The target is 7,8-dihydroneopterin aldolase, an enzyme of folate biosynthesis, here from a Tissierellia bacterium. Its binding site is a largely helical surface where glutamates lie beside a hydrophobic patch, bordered by loops that include the stretch near the C-terminus.

Target sequence: MDKLIIKDMRLYGYHGVFEQEKQEGQPFLLQAELWIDKRNTTEENLETTVNYAACYEEIKEVFARPYMLLENLSLAMIEALFAYDERIKEVCITVEKLRPPVAGDLGSLGVVLCRQRKSISL

The binder is a 117-residue nanobody (VHH) with this starting sequence: QVQLVESGGGLVQAGGSLRLSCAASGIIVSDSIVAWYRQDPGKQRALVARIYLGGFARYDDSVKGRFTISRDNAKNTVHLQMNSLKPEDTAVYYCNAYDADTMELYWGQGTQVTVSS

Predicted structure:
């Protein structure tokens, strides 16, 4: 399986449980790793491979709606990617708050969520 | 066994309206990401509209403001309301559904929409 990586997606969002997060928002850093089962390796066009720009658009579409829990945001992104292209067999999403409203000297706080399609073995 | 059945296609004059329906069995549309695609002869299916699990929708730019996708959870059905139809909207329209429980993608059989000028 080929691996597609979308790194350093810098998005501004309003996710979180705290009122400050819902009202003011904060910067987030995202990463997506997609494992793709390619069937046609001889043609070079968007129709024969997973379009990574379209995958980024799916992530942005989900991200634009606020979630209280980053785990739920991450799951929604994974499900949107699985719905987008059946050749995507596994996804890992990383979502980090770059200014988390927690006490301490912390660079970021986030989640990593990974899912595989149930019908496909690795 | 999962089945998606499209209906509501047909012939309509430009400026008219159609309402497409995608009736689902074997899956629950409220737990599914459901989309409408169109297919022109000799081309790949292209996204027209998608409704996500949170209930928000995405539209192709060519149909924004004219088409509306919605769920009727009581009837386990997804609709595409197509207003202000144009001849370039002529195509075969398919629904598909991603079921979160099976993690599978399912397709309907398609319904023809023809818009006469």

Residues are numbered sequentially along each chain, without an antibody numbering scheme. All structures and binding effects here are computed, and only experiments could confirm them.

In the starting design, which is the first lead, the binder's CDR2 residues R50, Y52, F56 and R58 gather around target E58 and E61. Binder I33 in CDR1 and Y98 in CDR3 rest against the target helix carrying E79 and A83. Further along CDR3, D101 and M103 meet target R117 and K118, and L105 touches target E86. The framework residue Q44 lies against target E47. Each step makes one substitution in the binder and is compared with the current lead.

Incorporating F56H in CDR2 is predicted to reduce affinity. The phenylalanine packs against target E61, V62 and R65. Histidine stays on E61 and adds a hydrogen bond to its backbone, but loses V62 and R65. The new bond apparently does not repay the packing given up by a smaller, more polar ring, and F56 stays.

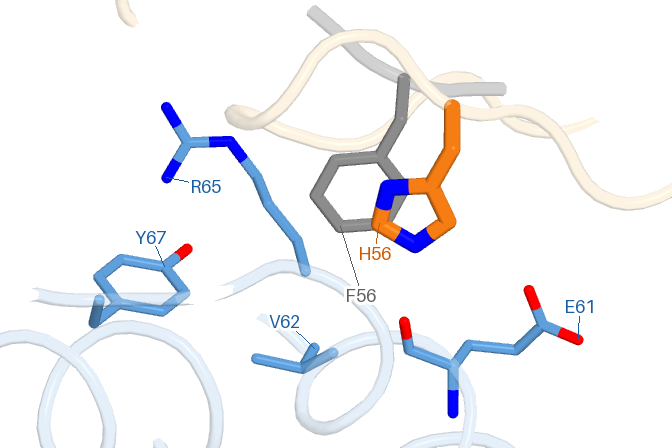
F56H beside target E61, V62, R65 and Y67, with the old side chain in gray, the new one in orange and target residues in blue. Throughout, dashed lines are the polar contacts of just the one model drawn; the discussion ignores those that don't recur across predictions.

With F56Y at the same position, predicted affinity drops sharply. Tyrosine keeps the contacts with target E61 and R65 but not the one with V62, and its hydroxyl gains no hydrogen bond. Both replacements make the ring more polar and both lose V62, which suggests that this spot suits a purely hydrophobic ring.

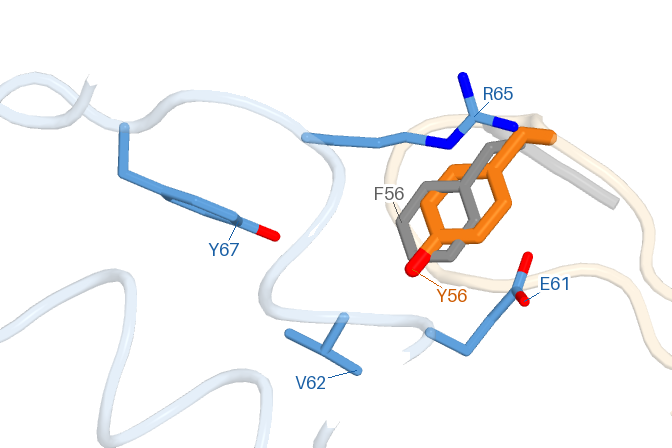
F56Y with target E61, V62, R65 and Y67.

In the R58N variant, the modelled interaction with the target is much weaker. Binder R58, in CDR2, forms a salt bridge with target E58 and lies along E61. With asparagine, the nanobody has no reliably placed binding mode, so there are no new contacts to interpret. A short, neutral amide probably lacks both the reach and the charge that these glutamates call for.

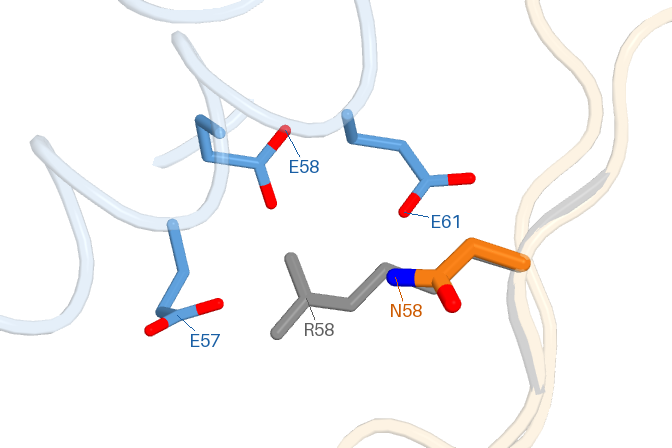
R58N overlaid on the current lead's pose, near target E57, E58 and E61.

Introducing R58Y into the binder greatly lowers its predicted affinity. Tyrosine is much larger than asparagine, but it too is unable to form the salt bridge with target E58, and the position of the binder is again uncertain. Bulk alone seems to be no substitute for positive charge, so the current lead retains R58.

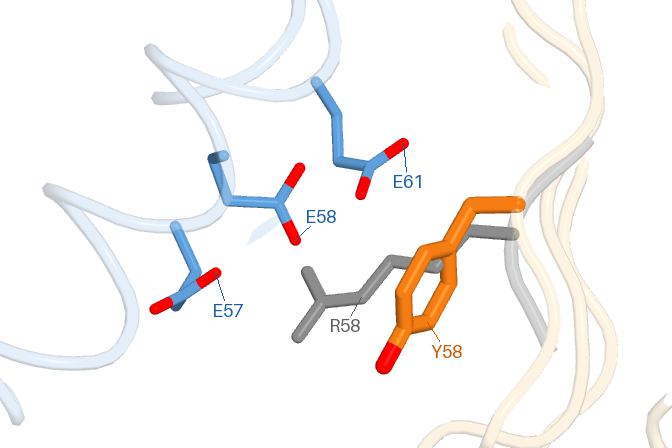
R58Y with target E57, E58 and E61.

For Y98R in CDR3, the computed change in binding is a large decrease. The tyrosine ring covers target E79, F82 and A83, whereas the arginine variant yields no dependable model of the complex. Although arginine could in principle pair with E79, the F82 and A83 surface is nonpolar and probably prefers a flat ring to a flexible, charged chain.

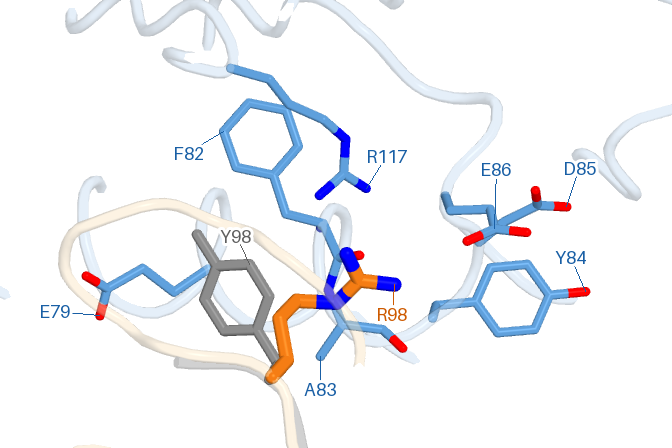
Y98R overlaid on the current lead's pose, near target E79, F82, A83, E86 and R117.

Incorporating E104N in CDR3 is expected to leave affinity about where it is. The glutamate has no consistent contact with the target, and asparagine only grazes target I120. Removing the negative charge thus appears to achieve little when the replacement makes so little contact. The substitution is not carried forward.

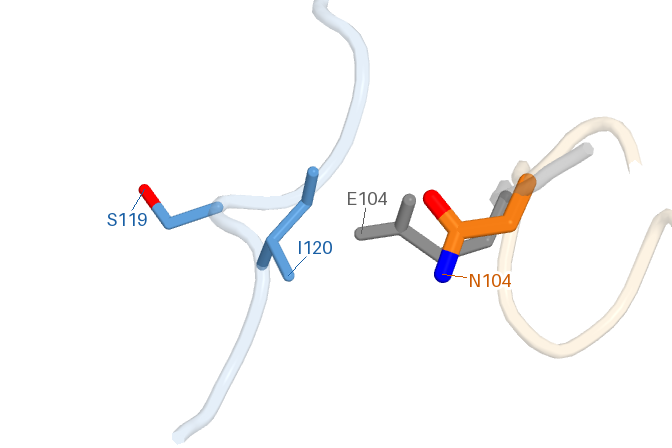
E104N beside target S119 and I120.

With Y52L in CDR2, affinity for the target will probably fall steeply. The tyrosine hydrogen-bonds to target E58 and packs against E61 and A80, joining the acidic and nonpolar parts of the site. The leucine variant cannot be placed on the target with confidence. Leucine is hydrophobic but has neither the flat ring nor the hydroxyl, and either loss could matter.

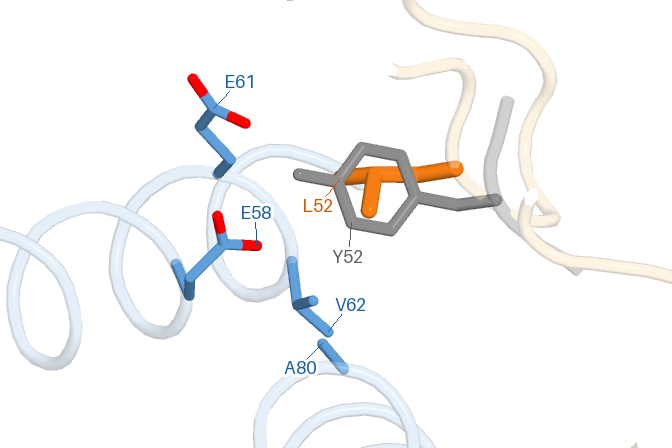
Y52L with target E58, E61, V62 and A80.

In the R50M variant, the interaction with the target is predicted to weaken. R50, in CDR2, joins binder R58 in forming salt bridges with target E58, while methionine merely brushes that glutamate. Elsewhere, binder Q44 gains a hydrogen bond to the backbone of target E47, but the design still falls behind. Methionine keeps much of arginine's length, so the missing charge is the likely cause, and R50 stays.

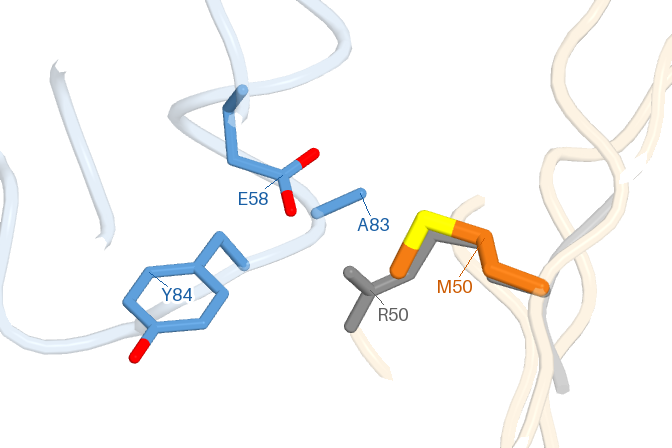
R50M with target E58, A83 and Y84.

Introducing I33V into CDR1 lowers the binder's computed affinity substantially. Isoleucine sits against target E79 and A83, and with valine the model no longer gives a trustworthy binding position. The side chains differ by just one methylene group. That may be the reach needed to meet the target helix, although the contacts cannot fully explain so large an effect.

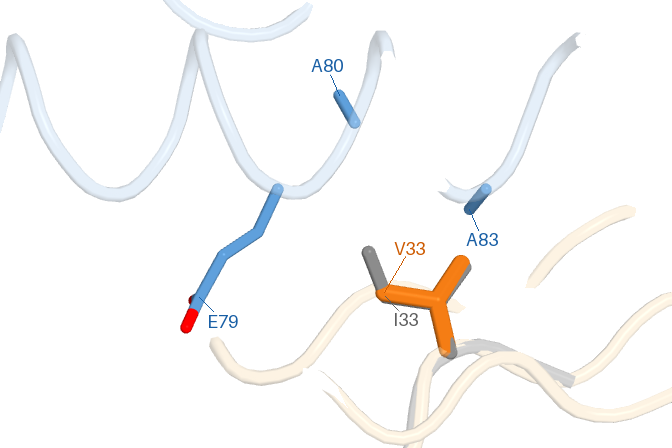
I33V overlaid on the current lead's pose, near target E79, A80 and A83.

For E104Q in CDR3, the predicted change in binding is an increase. Where glutamate has no stable partner, glutamine hydrogen-bonds to the backbone of target K118 and packs against I120. Its amide can donate a hydrogen bond, which a charged carboxylate cannot. Asparagine offers the same group on a shorter arm without a predicted gain, so length probably matters as well. The E104Q design becomes the current lead.

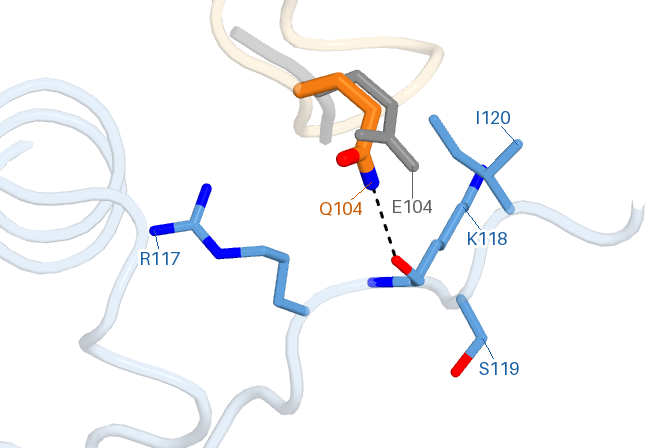
E104Q beside target R117, K118, S119 and I120.

Incorporating D31N into CDR1 of this new lead is predicted to boost affinity. Neither aspartate nor asparagine holds a lasting contact with the target, so direct contacts do not explain the gain. Removing a negative charge might ease the approach to a glutamate-rich surface, or the loop might sit differently, but both ideas are conjecture. The current lead now carries D31N and E104Q.

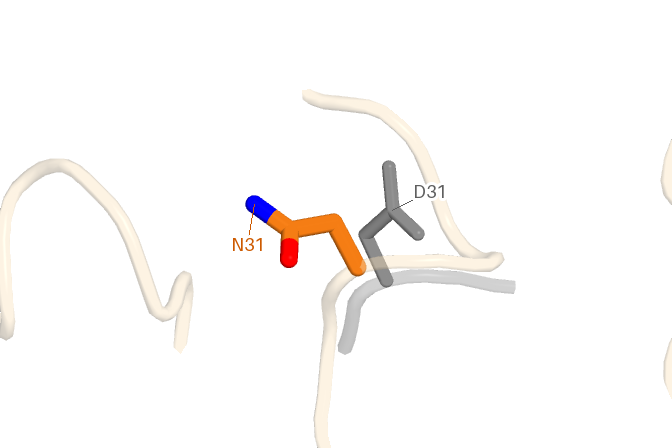
D31N, with no target residue near enough to be drawn.

With Y52Q in CDR2, affinity is expected to decrease markedly. In the current lead, the tyrosine hydrogen-bonds to target E58 and packs against E58, E61 and A80. Glutamine preserves the hydrogen bond but none of the packing, and binder F56 also loses touch with target V62. The hydrogen bond alone therefore seems insufficient, and the ring may also help to seat F56. Y52 is retained.

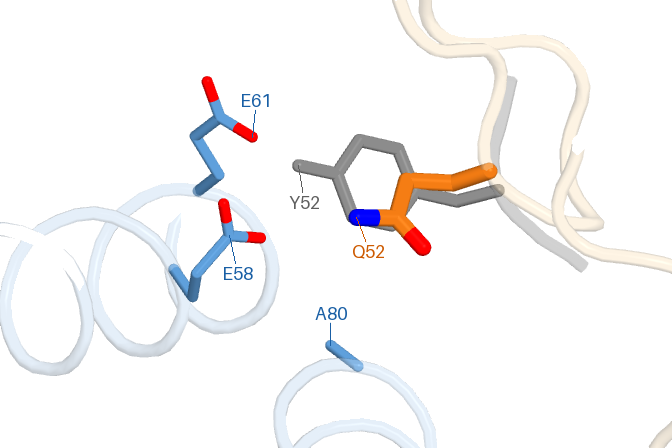
Y52Q with target E58, E61 and A80.

In the Y98D variant, the computed interaction is greatly weakened. The CDR3 ring that covers target E79, F82 and A83 is gone, and no convincing bound arrangement emerges. Aspartate is short and would put a negative charge near E79. Since arginine also fares badly here, the shared problem is probably the exchange of an aromatic surface for a charge of either sign.

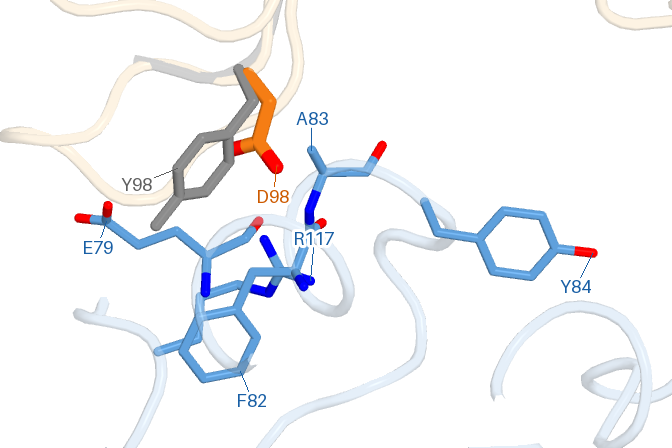
Y98D overlaid on the current lead's pose, near target E79, F82, A83, Y84 and R117.

Introducing R58K into CDR2 keeps the binder's predicted affinity roughly level. Lysine reproduces both the salt bridge with target E58 and the packing on E61. Set beside the asparagine and tyrosine variants, this suggests that the position needs a long, positively charged side chain, and that either basic residue can serve. With no clear gain, the current lead keeps arginine.

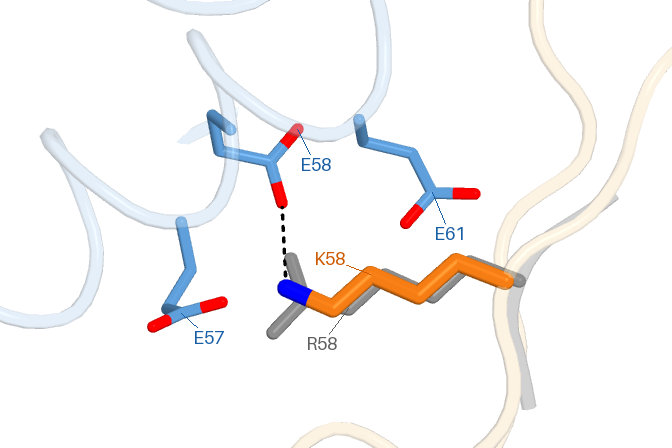
R58K with target E57, E58 and E61.

For T102I in CDR3, the model shows essentially no change in binding. Threonine and isoleucine each make only glancing contact with target K118. The position appears to sit at the margin of the interface, where a larger hydrophobic side chain finds little to bury itself against. T102 remains in the current lead.

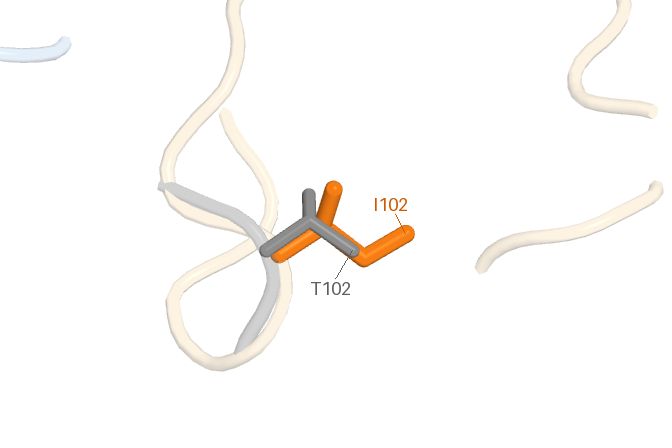
T102I, with no target residue close enough to appear.

Incorporating Y52N in CDR2 is predicted to reduce affinity severely. Asparagine makes no persistent contact with the target, giving up the hydrogen bond to E58 along with the packing on E58, E61 and A80. As with glutamine, binder F56 also comes away from target V62. The side chain is probably too short to reach its partners, and tyrosine stays, having outperformed hydrophobic and polar replacements alike.

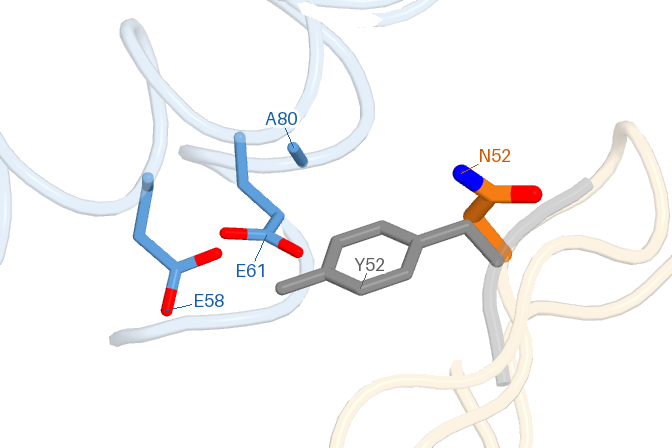
Y52N with target E58, E61 and A80.

With D101N in CDR3, predicted affinity stays about the same. Binder D101 hydrogen-bonds to target K118 through its own backbone, and asparagine does likewise. A main-chain bond need not depend on side-chain charge, which would account for the tolerance. The result also shows that neutralizing an acidic binder residue does not always help. The current lead is unchanged.

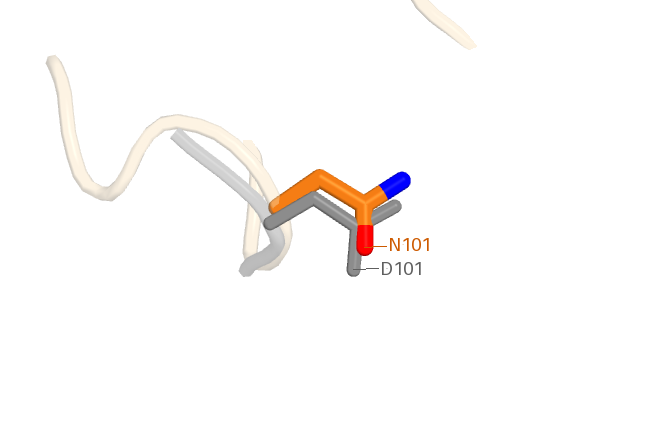
D101N, with no target residue within drawing range.

In the Y98F variant, the modelled interaction with the target is weakened, though less than with arginine or aspartate. Phenylalanine packs against target E79, F82 and A83 just as tyrosine does, consistent with the ring doing much of the work at this CDR3 position. No hydrogen bond from the tyrosine hydroxyl to the target is seen, so the contacts leave its advantage unexplained. Y98 is kept.

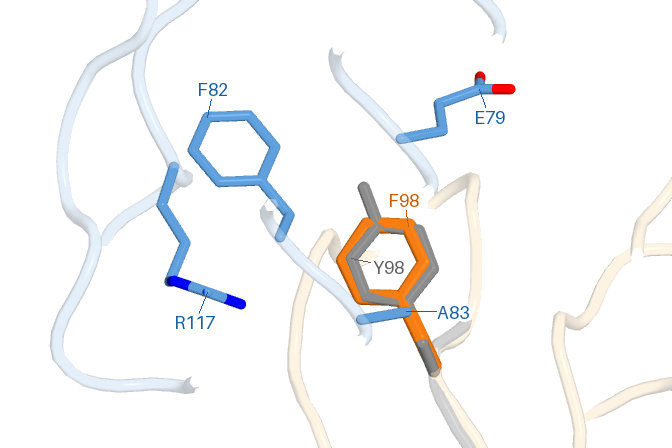
Y98F with target E79, F82, A83 and R117.

The best design overall carries D31N and E104Q and is predicted to bind better than the starting nanobody. Its confidently modelled interface retains the starting contacts and adds those of Q104. It also shows binder L53 against target E79, L105 against A83 and Y52 packing on E58.

Final sequence: QVQLVESGGGLVQAGGSLRLSCAASGIIVSNSIVAWYRQDPGKQRALVARIYLGGFARYDDSVKGRFTISRDNAKNTVHLQMNSLKPEDTAVYYCNAYDADTMQLYWGQGTQVTVSS

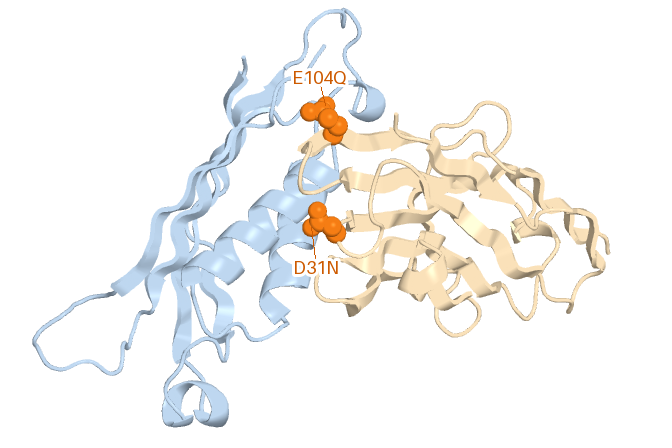
The whole final complex, with the target in pale blue, the binder in pale orange and the side chains that differ from the start as orange spheres.

For this target, the predictions favor positive charge facing its E58, supplied by arginine at binder position 50 and arginine or lysine at 58. They favor tyrosine at 52 to combine a hydrogen bond with packing, and phenylalanine at 56 to reach target V62. Against the helix bearing target E79, F82 and A83, they prefer isoleucine at binder position 33 and tyrosine at 98. Glutamine at 104 suits the target's K118 backbone and I120, and asparagine at 31 is favored for reasons that remain unclear. Binder positions 101 and 102 tolerate the substitutions tried, without benefit. The changes to avoid, on these predictions, are neutralizing 50 or 58, removing the ring at 52 or 98, making the ring at 56 more polar, shortening 33 and dropping the hydroxyl at 98.